Binder design against S-adenosylmethionine decarboxylase proenzyme from Myxococcota

Target sequence: MVGTRGRHLVVEYHGCKSTHLDDQAFIRELLCEAAEAAGATVLAVHVHGFEPQGVAGVAVLAESHLSIHTWPEVGYVAADLYTCGDCVPQRAHDVLVAALQAQRCEVMELARGVPGGERSLGLVRLHTENLEPPRVFSRPVAVSEVASADQPEAADARADEAASSASRSRS

Starting minibinder: MKEISAEELPEEAFDKVRLLVSVNGGTEKPEILLLRELEDGSKRGVFKFESNGKSLYVELLLNANNQVQEVELISEEKYEELL

Here is the predicted structure of the unmutated complex.
């Protein structure tokens, strides 16, 4: 029987320099890449675009979930990176740091579902990173332009099943 | 490395250590076991608290600008390696 123990990172990403924070296709692919990096299996992904801007996304995993919400107007992203089993959510975080081009992160790591006794929740780590941003690559042909010209099949196929193998390498 | 006093730590450091202690079932003020400034100007602290009859250890790391970088539960073995 699989135990209930999991690792949950609650993360604040600040000063994000990515020009793709409002790009639904980018966020969908990013969730898949992050899940793969953590060793998780993606079952479903949903993303939603807001007016005037911003994206919310959730990846349902066999091992729990990842979620993300972006505020492009201020370069802020909030994420939940929750996995059980042998997954390593720190690796999902590393993918997000790179892809979002975050300048500063605040991480709270929780132990969830810890068996025995009266407590199943623990606080493992509080961490703050100050990052020098990598050189920004503002490429002219953005994934969002391709996605808005739109090939629903490409986005749907990515959402369907390919999570275990379709994500590009990251980092 | 040199020993440093608790007065050299920002209030935020103690606030975060106490939060971690509280969430993990500690009810008393944690004991300071070690406070050092490292060669690069960063600082390390180790604290000990009791929860459910067990001793638990917390590591505090500050960068050279006295900003809290990490507060983390560590093993007794990890603490002993720092001695």
């Amino acid at each position: 029987m699989v135990g209930t123990r999991g690792r949950h990172l609650v993360v604040e990403y600040h000063g994000c320099k990515s020009t793709h924070l409002d790009d639904q296709a980018f966020i969908r692919e990013l969730l898949c890449e992050a899940a793969e990096a953590a060793g998780a299996t993606v079952l479903a992904v949903h993303v939603h675009g807001f007016e005037p801007q911003g994206v919310a996304g959730v990846a349902v995993l066999a091992e729990s979930h990842l979620s993300i919400h972006t505020w492009p107007e201020v370069g802020y992203v909030a994420a939940d990176l929750y996995t059980c089993g042998d997954c390593v959510p720190q690796r999902a975080h590393d993918v997000l740091v790179a892809a979002l081009q975050a300048q500063r992160c605040e991480v709270m790591e929780l132990a969830r579902g810890v068996p025995g006794g009266e407590r199943s929740l623990g606080l493992v780590r509080l961490h703050t990173e100050n990052l020098e941003p990598p050189r920004v690559f503002s490429r002219p042909v953005a994934v969002s332009e391709v996605a808005s010209a739109d090939q629903p099949e490409a986005a749907d196929a990515r959402a369907d099943e390919a999570a275990s193998s379709a994500s590009r390498s990251r980092s | 490395m040199k020993e440093i006093s608790a007065e050299e730590l920002p209030e935020e450091a103690f606030d975060k250590v106490r939060l971690l202690v509280s969430v993990n079932g500690g009810t008393e003020k944690p004991e300071i076991l070690l406070l050092r400034e490292l060669e690069d100007g960063s600082k390390r602290g180790v604290f000990k608290f009791e929860s459910n009859g067990k001793s638990l250890y917390v590591e505090l790391l500050l960068n050279a600008n006295n900003q809290v970088q990490e507060v983390e539960l560590i093993s007794e073995e990890k603490y002993e390696e720092l001695l």

All structures and binding outcomes here were computed, and none was tested experimentally.

Variant 1. With Q to D at position 67, E to N at position 70 and L to P at position 73, predicted binding was far weaker than for the parent, the best design so far (here the starting sequence). No reliable bound structure emerged. On the binder's fourth strand, E70 had rested against target R125, and L73 had formed a backbone hydrogen bond with target V124. Loop residue Q67 had only grazed target N130. Proline lacks an amide hydrogen and may have disrupted the strand pairing, though it was not tested alone.

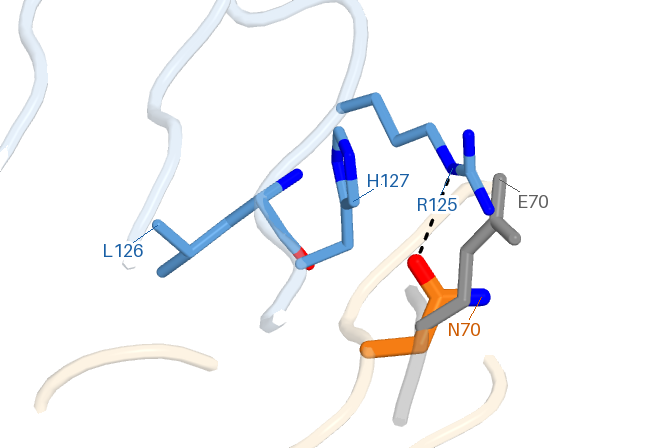
E to N at position 70 beside target R125, L126 and H127, with the old side chain gray, the new one orange and the target blue. The close-ups each come from a single predicted structure, whose polar contacts are dashed; only those that persist from model to model count as bonds in the text.

Variant 2. The variant with E to A at position 70 was predicted to perform on par with the parent. Binder A70 touched target H127 instead of R125. Binder E72 gained a salt bridge with R125 and binder V23 reached target L121 and G122, while the backbone of binder Q69 lost its hydrogen bond to H127. The glutamate at 70 appeared dispensable, and the parent was kept.

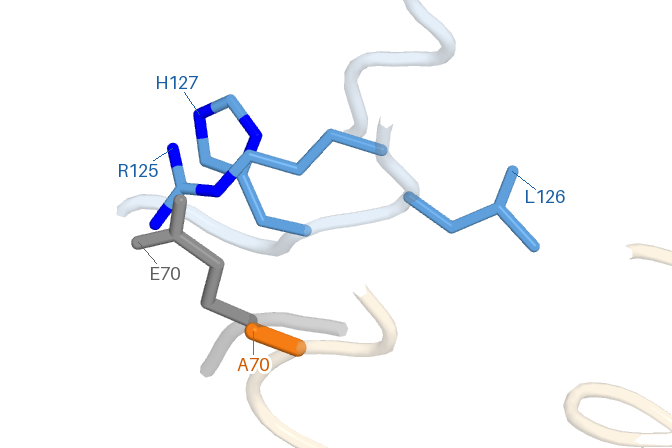
E to A at position 70, with target R125, L126 and H127.

Variant 3. Together, L to P at position 20, V to I at position 23 and E to A at position 72 were predicted to be severely detrimental to binding. The complex could not be modelled with confidence. Binder L20 and V23, in the first helix, had lain against target L123, and strand residue E72 against target R125. A helix-breaking proline was a plausible cause, but the three effects could not be separated.

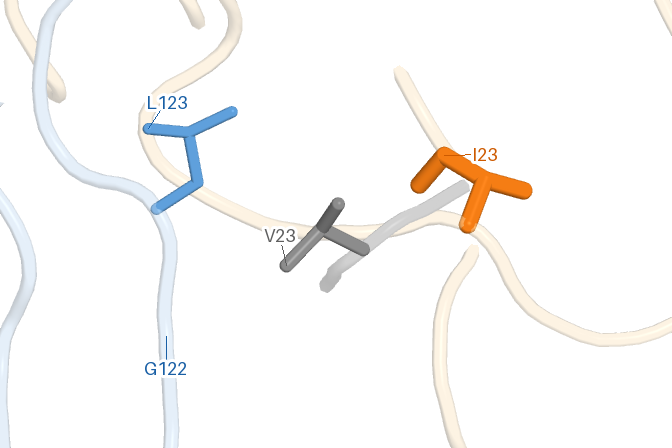
V to I at position 23, with target G122 and L123.

Variant 4. With E to D at position 72, the design was computed to be a much inferior binder. No dependable binding arrangement remained. Aspartate kept the charge but was one methylene shorter, so it may have lost the glutamate's fit against target R125. Its lower preference for strands could also have mattered.

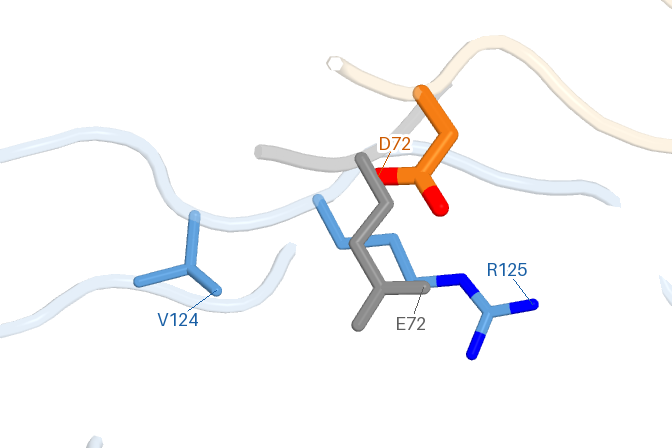
E to D at position 72, with target V124 and R125.

Variant 5. With V to F at position 23 in place, predicted binding was stronger than for the parent. The valine had contacted only target L123, whereas the phenylalanine spread across target L110, L121, G122 and L123. The larger ring probably covered a nonpolar patch that valine could not span. Binder loop residue N52 also gained a hydrogen bond to target E118. This variant became the parent.

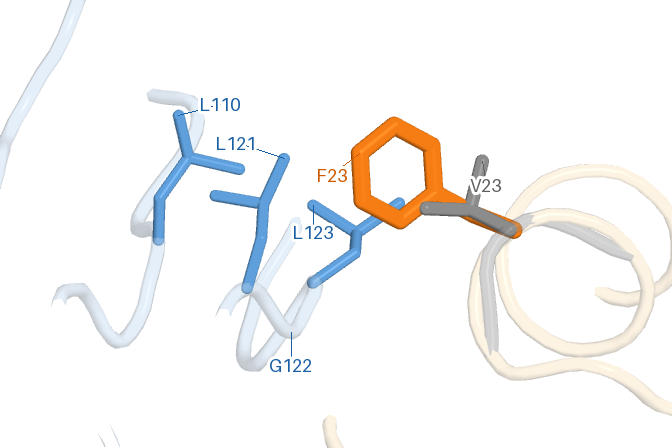
V to F at position 23, with target L110, L121, G122 and L123.

Variant 6. The variant with L to G at position 20 performed far worse than the parent in the predictions. Glycine scarcely reached target L123, which the leucine had covered, and the binder moved. Binder F23 lost target G122, binder E70 lost target R125, and the backbone of binder Q69 lost its bond to target H127. Removing the side chain likely cost both hydrophobic contact and helix stability.

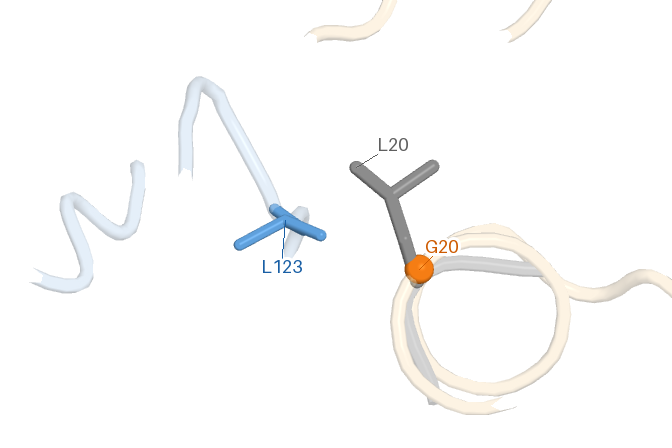
L to G at position 20, with target L123.

Variant 7. Applied together, N to V at position 24, E to Y at position 70 and V to A at position 71 were predicted to be highly detrimental. No credible complex was obtained. Binder N24 had hydrogen-bonded to the backbone of target L123, which a valine side chain cannot do. Binder V71 had paired with target L126 through its backbone, and alanine may have supported that strand less well. Neither effect was separable from that of placing tyrosine beside target R125.

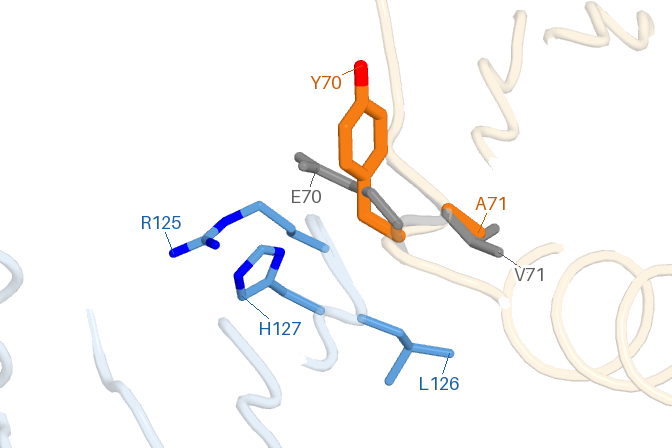
E to Y at position 70 and V to A at position 71, with target R125, L126 and H127.

Variant 8. With F to I at position 14, L to M at position 20 and E to D at position 70, the design was predicted to be an equivalent binder. Helix position 14 made no lasting target contact in either form. In a shifted complex, binder M20 reached target V124 and L126 as well as L123, binder L19 settled against L123, and binder D70 formed a salt bridge with target R125. Methionine seemed an acceptable hydrophobic substitute, but the extra contacts brought no net gain, and the parent stayed.

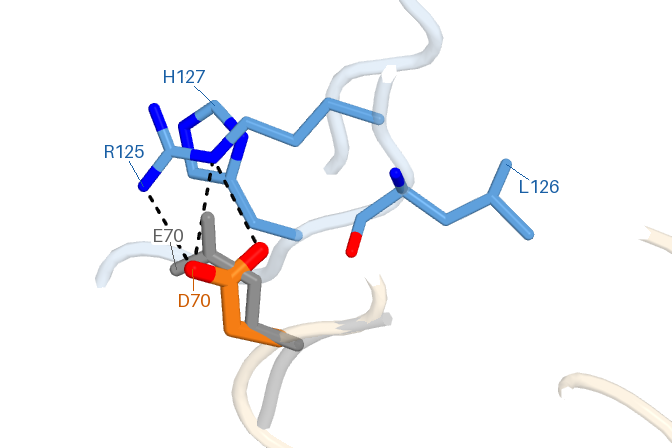
E to D at position 70, with target R125, L126 and H127.

Variant 9. With L to K at position 20, F to Y at position 23 and E to R at position 72, modelled binding was far weaker than for the parent. The binder found no convincing placement. The replacements added a charge and a hydroxyl where the helix had met target L123 and nearby nonpolar residues, and put a positive charge beside target R125. Any of these could have been responsible.

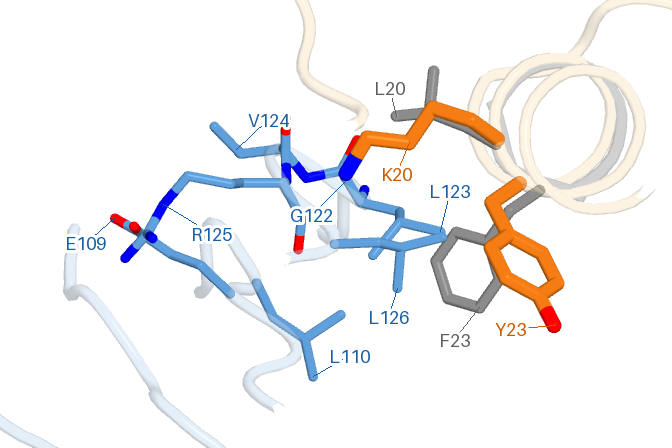
L to K at position 20 and F to Y at position 23, with target L110, G122, L123 and neighbouring residues.

Variant 10. The variant with K to R at position 16, G to N at position 25 and E to D at position 70 was predicted to perform worse than the parent. Helix residue K16 had leaned on target L126, whereas R16 hydrogen-bonded to target T128. Binder loop position 25 still only brushed target R119. Binder D70 added a salt bridge with target R125 and a hydrogen bond to H127, binder L19 gained contact with L126, and the backbone of binder F23 bonded to R119. These mostly added contacts did not explain the decline.

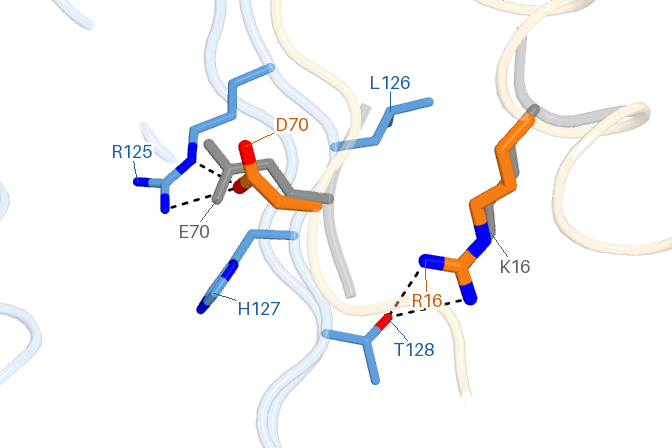
K to R at position 16 and E to D at position 70, with target R125, L126, H127 and T128.

Variant 11. The combination of Q to L at position 67, Q to N at position 69 and E to D at position 70 was predicted to be neutral for binding. Binder L67 gave up faint contacts with target N130 and R158. Binder N69 kept both backbone hydrogen bonds, to target H127 and T128, as expected for bonds that do not use its side chain. Binder D70 again engaged target R125 and H127, while binder N52 lost target E118. The replacements were not retained.

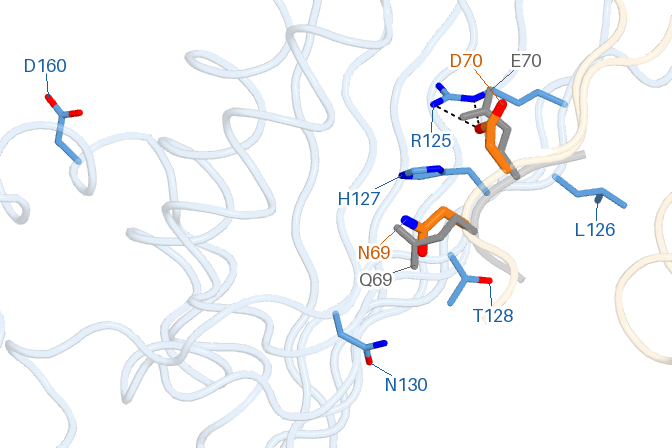
Q to N at position 69 and E to D at position 70, with target R125 through T128 and N130.

Variant 12. With L to Y at position 73, the design was computed to be an inferior binder. The tyrosine preserved the backbone bond to target V124 and added side-chain contact with it, but the binder shifted and its N52 lost the bond to target E118. The bulkier ring may have fitted only at the expense of the binder's overall seating.

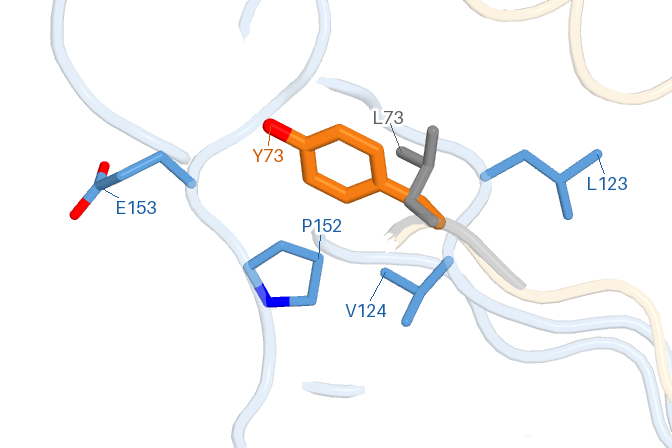
L to Y at position 73, with target L123, V124, P152 and E153.

Variant 13. With N to Y at position 24, N to D at position 52 and L to Y at position 73, predicted binding was much weaker than for the parent. No trustworthy bound model resulted. Binder Y24 removed the amide that had bonded to the backbone of target L123, and binder D52 put a negative charge near target E118. Since Y73 alone had done less harm, one or both probably contributed.

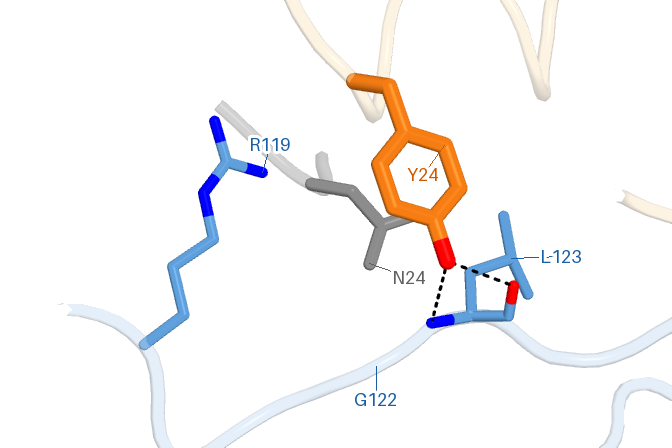
N to Y at position 24, with target R119, G122 and L123.

Variant 14. The variant with Q to L at position 67, Q to N at position 69 and E to T at position 70 was predicted to match the parent, which was kept. Binder L67 again made no persistent contact, and binder N69 held its backbone bonds. Binder T70 lay against target R125 and hydrogen-bonded to H127. Only this residue differed from variant 11, suggesting that a salt bridge from position 70 offered little advantage.

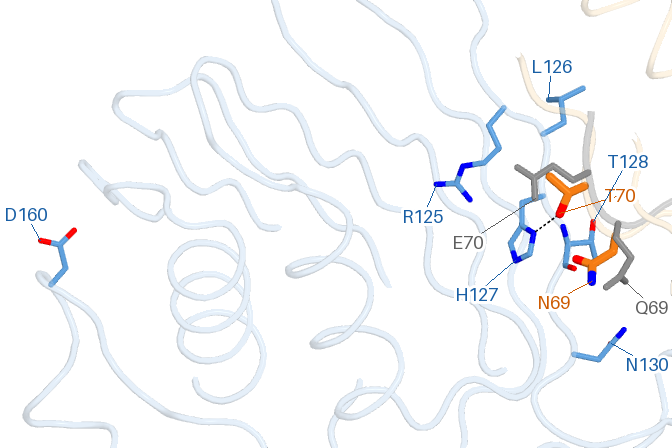
Q to N at position 69 and E to T at position 70, with target R125 through T128 and N130.

Variant 15. Together, L to F at position 19, R to Q at position 44 and E to N at position 70 were predicted to be beneficial for binding. In the helix, L19 had only skimmed target L123 and L126, whereas F19 packed against both. Binder N70 stayed on target R125 and added a hydrogen bond to H127. Position 44, on the binder's second strand, had no regular target contact before or after, and binder N52 lost target E118. Fuller hydrophobic packing was a plausible explanation, but no replacement was isolated. All three passed into the new parent.

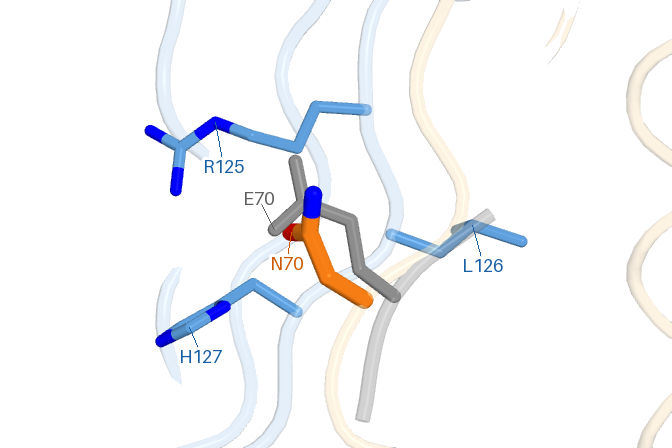
E to N at position 70, with target R125, L126 and H127.

Variant 16. With Q to T at position 67, the design was predicted to be an equivalent binder. The loop lost its marginal contact with target N130, and binder F19 picked up target M108. Position 67 appeared peripheral, and the replacement was dropped.

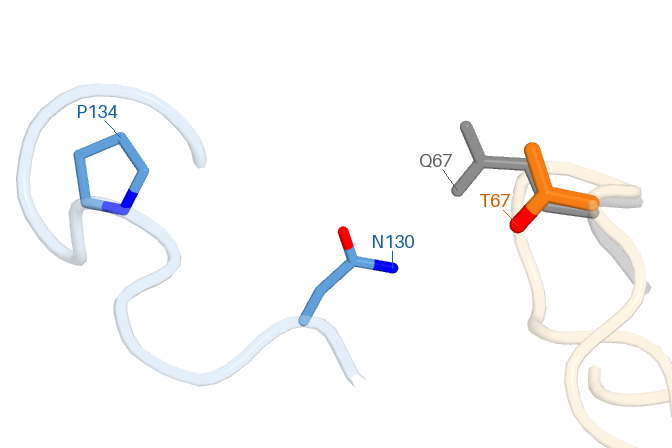
Q to T at position 67, with target N130 and P134.

Variant 17. With E to A at position 81, predicted binding was about the same as for the parent. The binder shifted, but neither residue at this second-helix position held a contact with the target, which probably explained the indifference. The parent was kept.

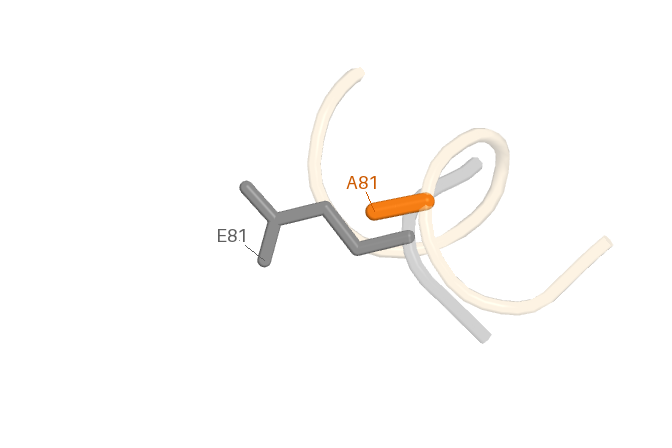
E to A at position 81, with no target residue near enough to be drawn.

Variant 15 was the best design overall, with a confidently modelled interface and better predicted binding than the start. It carried L to F at position 19, V to F at position 23, R to Q at position 44 and E to N at position 70.

Final sequence: MKEISAEELPEEAFDKVRFLVSFNGGTEKPEILLLRELEDGSKQGVFKFESNGKSLYVELLLNANNQVQNVELISEEKYEELL

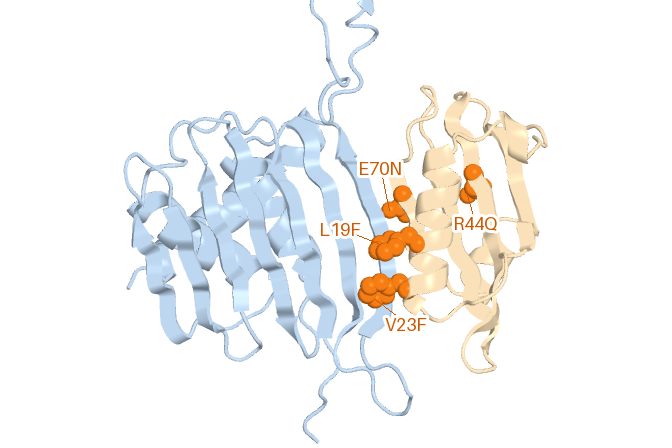
The final complex, with the target pale blue, the binder pale orange and the side chains that differ from the start as orange spheres.

For this target, the predictions favored a hydrophobic helix face beside a paired strand. On the binder's helix, they favored phenylalanine at 23 over target L121, G122 and L123, and leucine or methionine at 20 against L123. Phenylalanine at 19, against target L123 and L126, had support only in combination. The best design also kept K16 on target L126 and N24 bonded to the backbone of L123.

On the binder's strand, positions 69, 71 and 73 paired through their backbones with target T128, L126 and V124. The predictions favored keeping glutamate at 72 beside target R125 and leucine at 73, while position 70 accepted alanine or short polar side chains. Glycine at 20, aspartate at 72 and tyrosine at 73 each weakened predicted binding alone. Proline in either element, lysine at 20 and loss of N24 also looked worth avoiding, although they were seen only alongside other replacements.